# A nanobody against 2-phospho-L-lactate guanylyltransferase

A glutamate stands out at this site on 2-phospho-L-lactate guanylyltransferase from Actinomycetes. It sits on a strand, where the starting nanobody met it with both lysines and aromatic rings. The structures here, and the direction of every change in binding, were computed and never checked by measurement.

Target sequence: MQGTVYTFETDSREGVVLLDDGSPVPFDAAAFDAGGMRFLRPGQRVRMTLDPAGGRVVLVTLHTLPDPLR

Starting nanobody: QVQLQESGGGLVQAGGSLRLSCTTSGRVSEIKDHSWFRQAPGEEREFVGAILNKFGLPYYADSVKGRFTISRDNAKNTFYLQMNSLKTEDTAVYYCAASKGFRLYYSLKGYQYWGQGTQVTVSS

The two are predicted to dock like this:
């Protein structure tokens, strides 16, 4: 799924992505760290991967980047 | 552990208002978000609204936007759903839910703690 970074807090590495319909999707430090980014800024386009059960974001990274190795 | 208790349900006429409460006890500091879901007879449980505690950011299902408001009282560990302009279609059992991790708040799988539910009946 894709969206636009709404906020990112560098200390906690937590944040919120807005989907194109405006729905906020939170992510935690583990999801951010899996994406291989040093930080995110409001307005950046990102893609997100959900866990197999579909309840949690497990990866957030720049929209144009391939999935990083785990 | 975390326990949730809903209250405030009842019978109300269409166009009326009702406020539901969800009181949280136990390890309340572990909770990242709270949400309300509802289930009408014969239907699947559906998302109503949520708040991301850290960001203070509420989100509502389209069917209730502008009519329902989520708020909280941190001193009482209580989470509210103010329901205005009620319709017969709002008749359901309303459930409070809570999550220790950031989840897709409209996904049932993201919530580890659930209340027992409170009945809301809207008559025409």
């Amino acid at each position: 799924m894709q969206g636009t970074v709404y906020t990112f807090e560098t200390d906690s590495r937590e944040g919120v992505v807005l989907l194109d319909d405006g729905s906020p999707v939170p992510f935690d430090a583990a999801a951010f760290d899996a994406g291989g980014m040093r930080f995110l800024r409001p307005g950046q386009r990102v893609r997100m991967t959900l866990d197999p059960a579909g309840g949690r974001v497990v990866l957030v990274t720049l929209h144009t980047l391939p999935d990083p190795l785990r | 552990q975390v326990q949730l208790q809903e209250s405030g349900g009842g019978l109300v006429q269409a166009g009326g208002s009702l406020r539901l409460s969800c009181t949280t006890s136990g390890r309340v500091s572990e909770i990242k978000d709270h949400s309300w879901f509802r289930q009408a007879p014969g239907e699947e449980r559906e998302f109503v609204g949520a708040i991301l505690n850290k960001f203070g950011l509420p989100y509502y299902a389209d069917s209730v936007k502008g009519r329902f408001t989520i708020s909280r009282d941190n001193a009482k560990n209580t989470f509210y759903l103010q329901m205005n302009s009620l319709k017969t279609e709002d008749t359901a059992v309303y459930y409070c839910a809570a999550s220790k991790g950031f989840r897709l708040y409209y996904s049932l799988k993201g919530y580890q703690y659930w209340g027992q539910g409170t009945q809301v009946t809207v008559s025409s």

That glutamate is the target's E14. Numbering is sequential along each chain, with no antibody scheme, and residues belong to the binder unless assigned to the target. Each round edited the running best and was compared with it.

## The CDR3 ring at 102 and the CDR2 flank

Round 1 paired F102Y with G110Y in CDR3, and the ranking hardly moved. Y102 kept the old ring's place against target E14, P26, F27 and D28 and added a hydrogen bond to that glutamate, while Y110 reached target G55. The extra contacts brought no evident gain, and neither edit was kept.

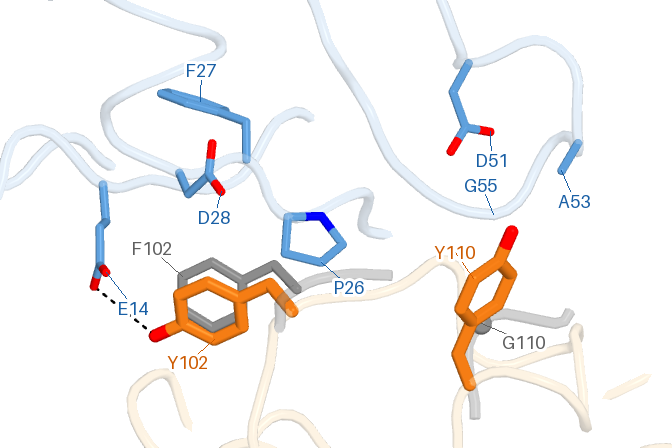
F102Y and G110Y near target E14, P26 and G55, with old side chains gray, new ones orange and target residues blue. Dashes in these pictures mark polar contacts in a single prediction; the text follows the consensus of the predictions, so the two can differ.

Round 2, K54T with F102Q, was predicted to weaken binding. In CDR2, K54 had formed salt bridges with target E9 and E14 and a hydrogen bond with target S12. The variant could not be placed reliably, so blaming the lost charge or ring is an inference.

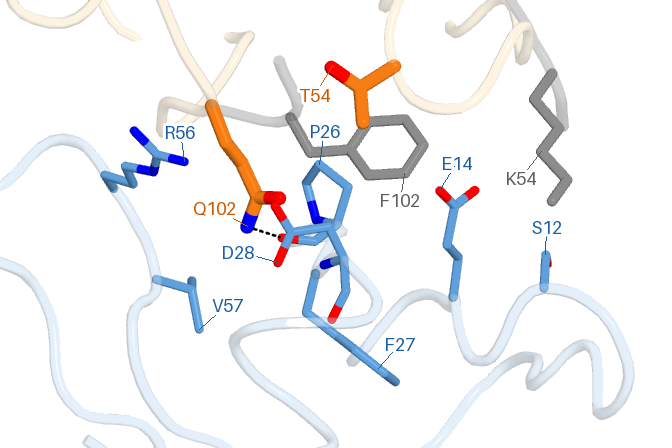
K54T and F102Q with target S12, E14, P26 and F27.

Round 3 tried L52W and F102R, and ranked lower. Both original side chains had rested on target P26, which may accommodate extra bulk or charge poorly, but no trustworthy model emerged to show this.

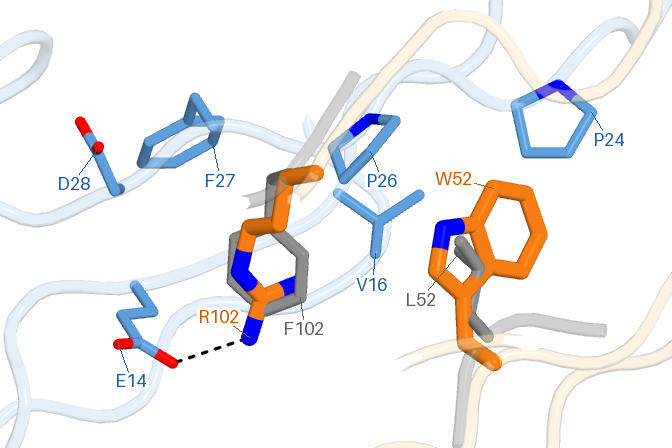
L52W and F102R around target E14, V16 and P26.

In round 4, Y59F and Y106W left predicted binding essentially unchanged. F59, in CDR2, stayed against target S23 and P24 without the hydrogen bond to the serine, which W106 now touched. Either that bond mattered little or the tryptophan compensated. The starting design remained the running best.

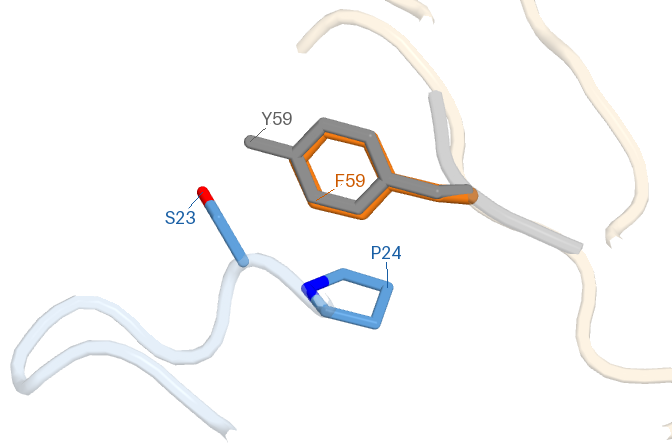
Y59F beside target S23 and P24.

## CDR3 and the target's glycine-arginine loop

Round 5 combined N53V, R103Y and Y106F, and was predicted to strengthen binding. R103 had placed its positive charge beside target R56. Tyrosine kept that contact, plausibly without the repulsion. Positions 53 and 106 had no lasting target contact before or after, though their contribution cannot be excluded. All three edits were carried forward.

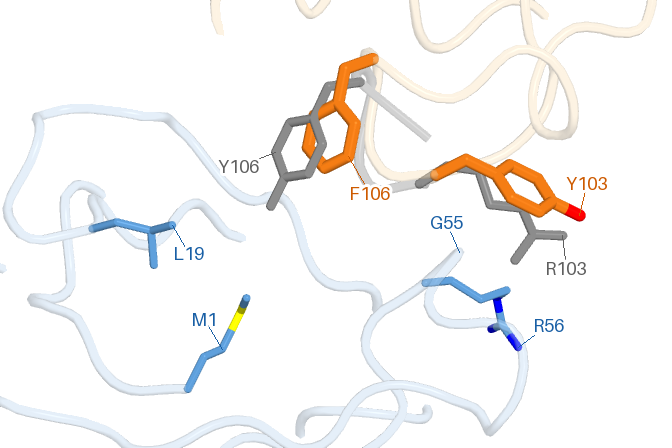
R103Y and Y106F with target M1, G55 and R56.

For round 6, Y59L, F102Y and L104E, the predicted effect was negative. Y102 gained its bond to target E14, but L59 lost the bond to target S23. E104 kept a backbone hydrogen bond with target G55 while leaving target V25 and L50, hydrophobic neighbours that probably suit a carboxylate poorly.

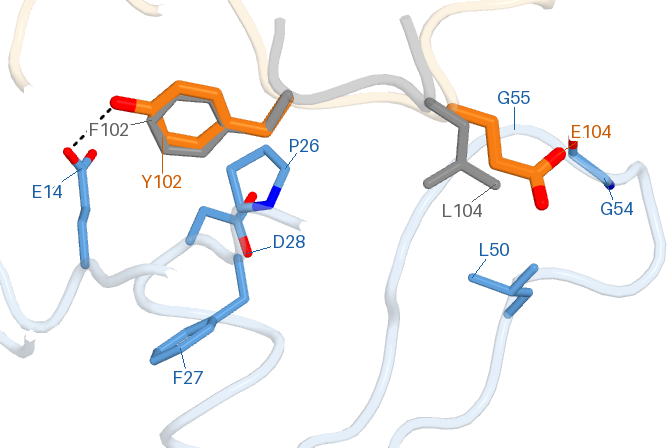
F102Y and L104E with target E14, L50, G54 and G55.

Round 7, P58N with F102Y, ranked about level and was set aside. Position 58 held no steady contact either way. Y102 again bonded to target E14, while Y105 lost a hydrogen bond to the backbone of target P24, perhaps an even trade.

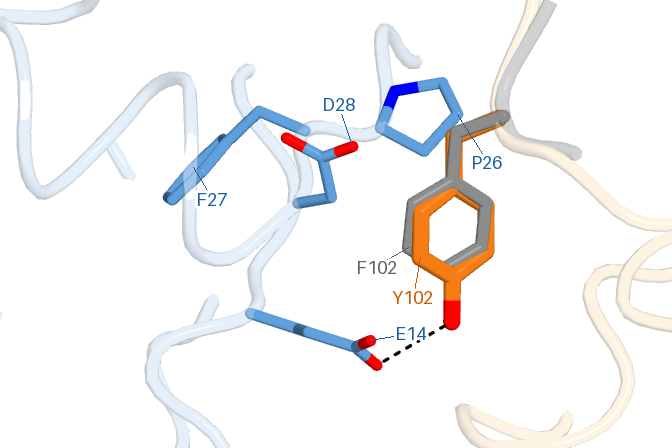
F102Y among target E14, P26, F27 and D28.

Round 8 joined F102Y to L104A and ranked higher, becoming the running best. Y102 bonded to target E14, and alanine preserved leucine's contacts with target V25, L50 and the G55 backbone. Y105 shifted from target P24 to target M1 and L50, and L52 reached target V16. A smaller residue at 104 may have let the loop settle differently, although L104A was never tested alone.

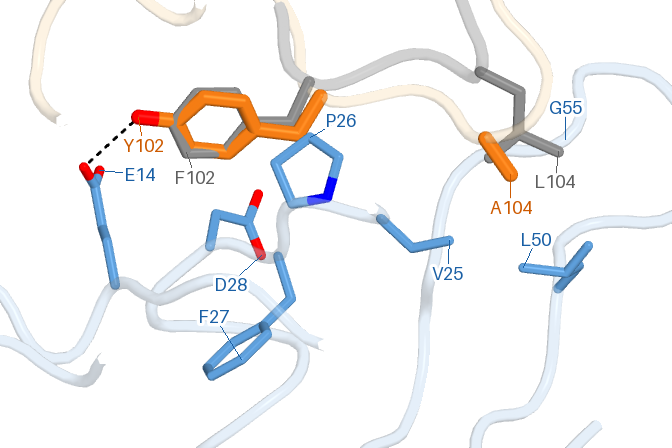
F102Y and L104A with target E14, V25, L50 and G55.

Round 9 introduced H34I and G101I, and was predicted to boost binding greatly. Where glycine had offered no side chain, I101 lay against target R56, although A104 left target V25 and CDR2 lost some packing against target E9. Position 34, in CDR1, made no steady target contact. Isoleucine may have covered the arginine's hydrocarbon stem, and either edit may have steadied the loops. Both entered the running best.

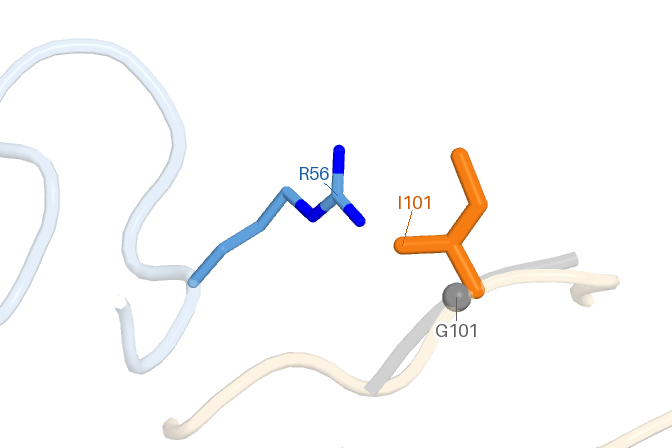
G101I next to target R56.

## The central patch around the target's P26

Round 10, L52D with Y102W, was expected to hurt badly. L52 had covered target V16 and P26, whereas aspartate only grazed the proline. W102 retained the ring contacts but lost the bond to target E14, and Y59 lost its bond to target S23. A charge on this nonpolar patch was one likely cost.

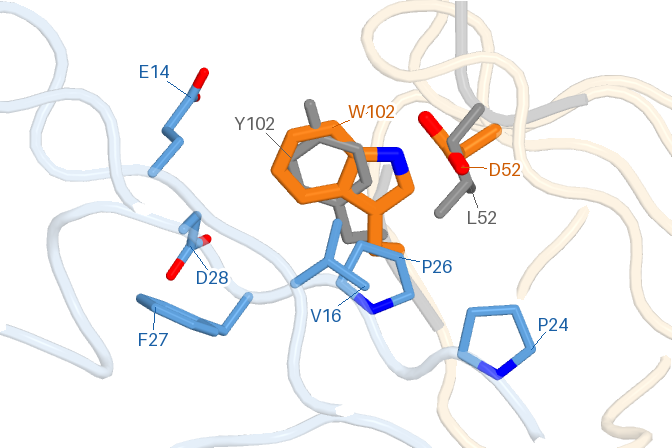
L52D and Y102W with target E14, V16 and P26.

With Y102V and Y103H, round 11 ranked far lower. Valine reached target P26 and F27 but no longer target E14 or D28, and histidine gave up target R56. The salt bridge from K32 in CDR1 to target E14 also disappeared. The smaller side chains apparently could not span this surface.

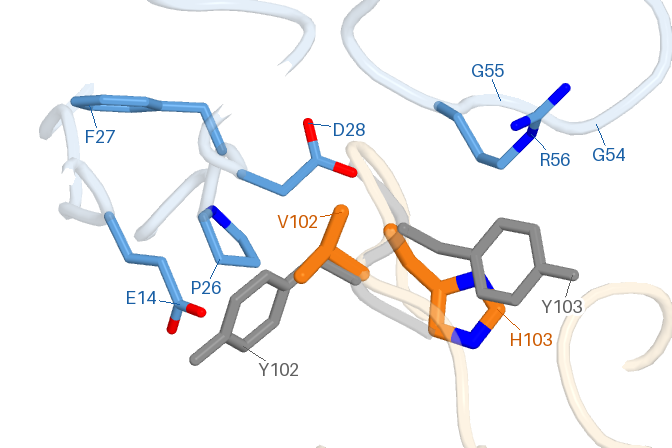
Y102V and Y103H with target E14, P26, D28 and R56.

## The strand face under CDR2 and the CDR3 edge

Round 12 made K54R and L57V in CDR2, and was predicted to diminish binding. Arginine preserved the salt bridges to target E9 and E14 but lost the hydrogen bond to target S12. V57 stayed on target Y6 and exchanged target V16 for P24. Conserving charge and hydrophobicity seemed insufficient when the shapes changed.

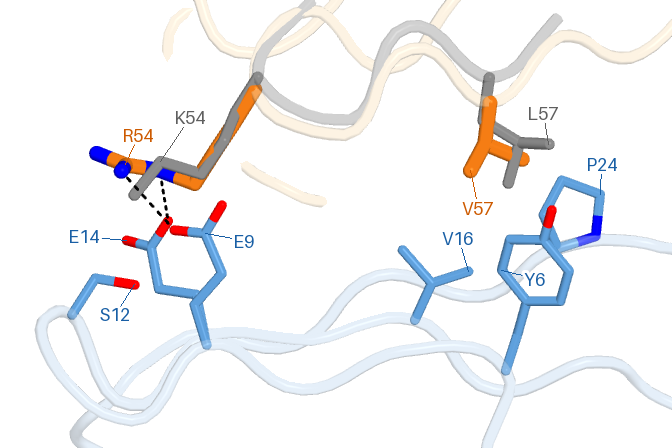
K54R and L57V with target Y6, E9, S12, E14 and V16.

In round 13, L57V, I101E and Y105G had a strongly negative predicted effect. V57 again left target V16, G105 lost the tyrosine's contact with target L50, and K32 lost its salt bridge. Despite its complementary charge, E101 scarcely met target R56, suggesting that an acid was no substitute for nonpolar contact there.

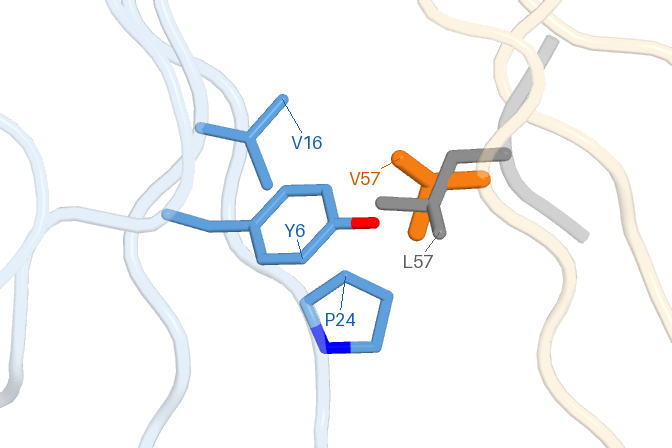
L57V among target Y6, V16 and P24.

Round 14, Y59S with Y103E, was predicted to weaken binding sharply. S59 kept target P24 but lost target S23. E103 abandoned the tyrosine's contacts with target G54 and R56 and formed no salt bridge. Losing two broad rings probably loosened the fit, since contacts at 52, 104 and 106 also slipped.

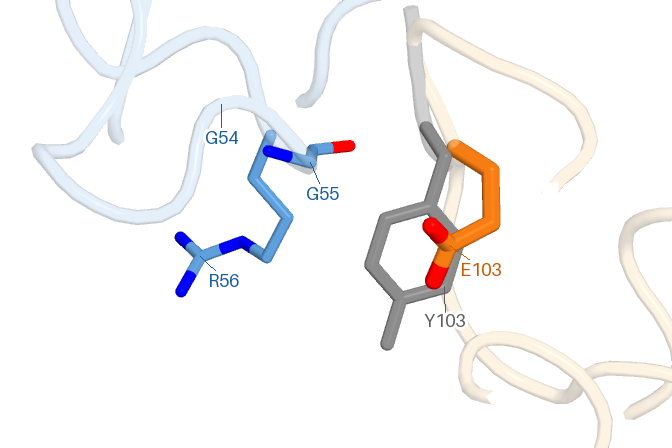
Y103E beside target G54, G55 and R56.

Round 15 brought together L57W, Y59Q and Y102K, and ranked much lower. No dependable bound structure was obtained. Crowding near target Y6 and the loss of rings against target P24 and P26 are possible reasons only.

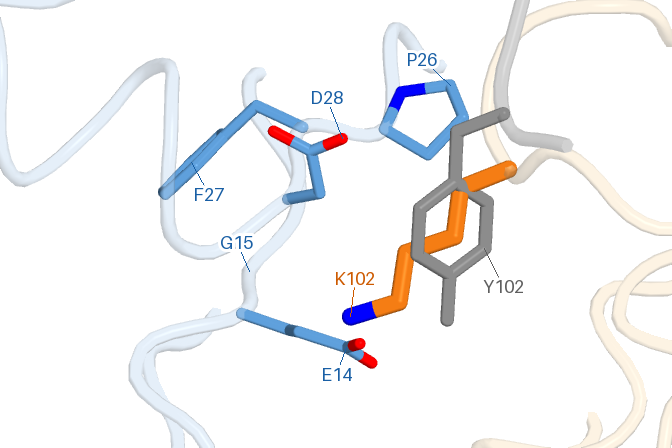
Y102K, with the variant laid onto the earlier design's pose, near target E14, P26 and D28.

Round 16 tested I101Y and A104L, which were expected to hurt considerably. Y101 still touched target R56, and L104 touched more of the target than alanine had, including target M1 and V25. However, L52 lost target V16 and Y105 lost target L50, so the added bulk may have displaced other parts of the binder.

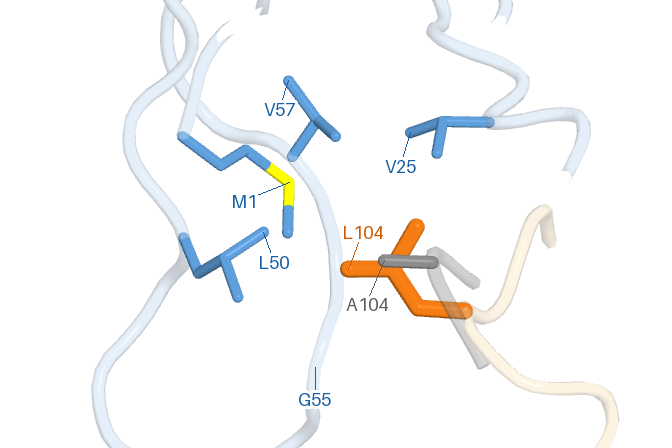
A104L among target M1, V25, L50 and G55.

In round 17, L52F, K54R and L57V were predicted to diminish binding greatly. Positions 52 and 57 both lost target V16, and R54 again kept the salt bridges without the bond to target S12. The drop exceeded that of round 12, which differed only by L52F, suggesting that a ring fitted poorly at 52 in this setting.

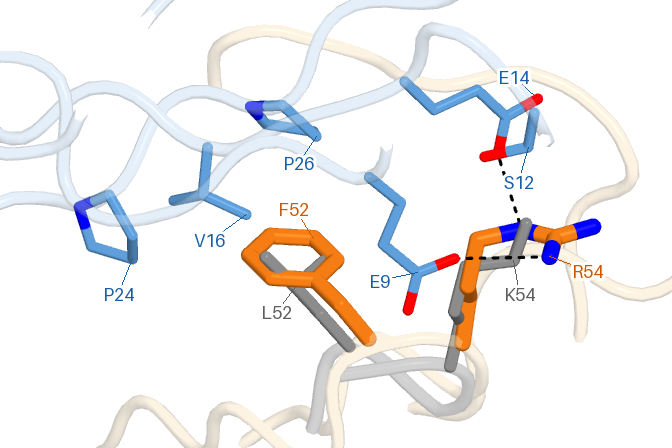
L52F and K54R with target E9, E14, V16 and P26.

Round 18, K54T with A104L, ranked lower. Threonine offered a hydrogen bond to target E14 in place of lysine's salt bridges. Leucine regained target V25, but L52 lost target V16 and Y59 lost target S23. Lost charge, added bulk or both could account for the result.

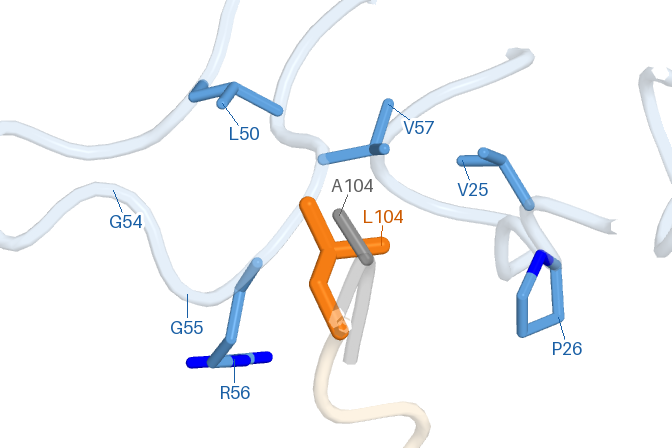
A104L near target V25, L50 and G55.

## The whole interface

The best design overall came from round 9 and ranked far above the start. It carried H34I, N53V, G101I, F102Y, R103Y, L104A and Y106F, and its interface was predicted with confidence.

Final nanobody: QVQLQESGGGLVQAGGSLRLSCTTSGRVSEIKDISWFRQAPGEEREFVGAILVKFGLPYYADSVKGRFTISRDNAKNTFYLQMNSLKTEDTAVYYCAASKIYYAYFSLKGYQYWGQGTQVTVSS

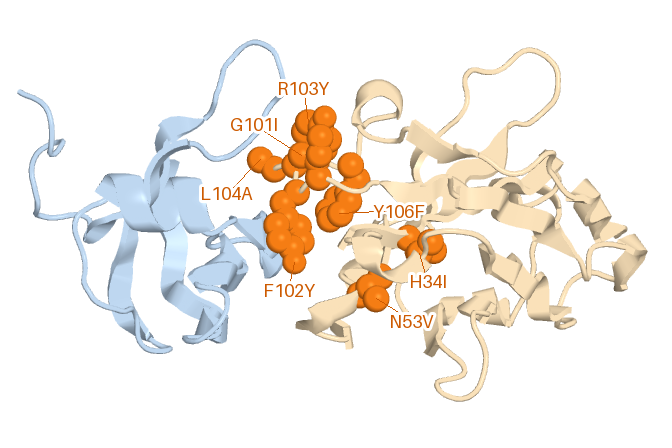
The final complex, with the target pale blue, the binder pale orange and side chains that differ from the start as orange spheres.

The predictions favored lysine at 54 facing target E9, S12 and E14, alongside the unedited K32 and F55. They favored leucines at 52 and 57 around target V16, an aromatic ring at 59 over target S23 and P24, and tyrosine or phenylalanine at 102 across target P26 to D28.

Beside target R56, the favored side chains were uncharged: isoleucine at 101 and tyrosine at 103. At 104, a small alanine sufficed to keep the backbone bond to target G55, and it shared target L50 with Y105.

Because edits came in groups, these preferences remain inferences. Taken together, the predictions favored avoiding acids at 52, 101, 103 and 104, nonaromatic residues at 102, and extra bulk at 52, 101 and 104, even where it added contacts.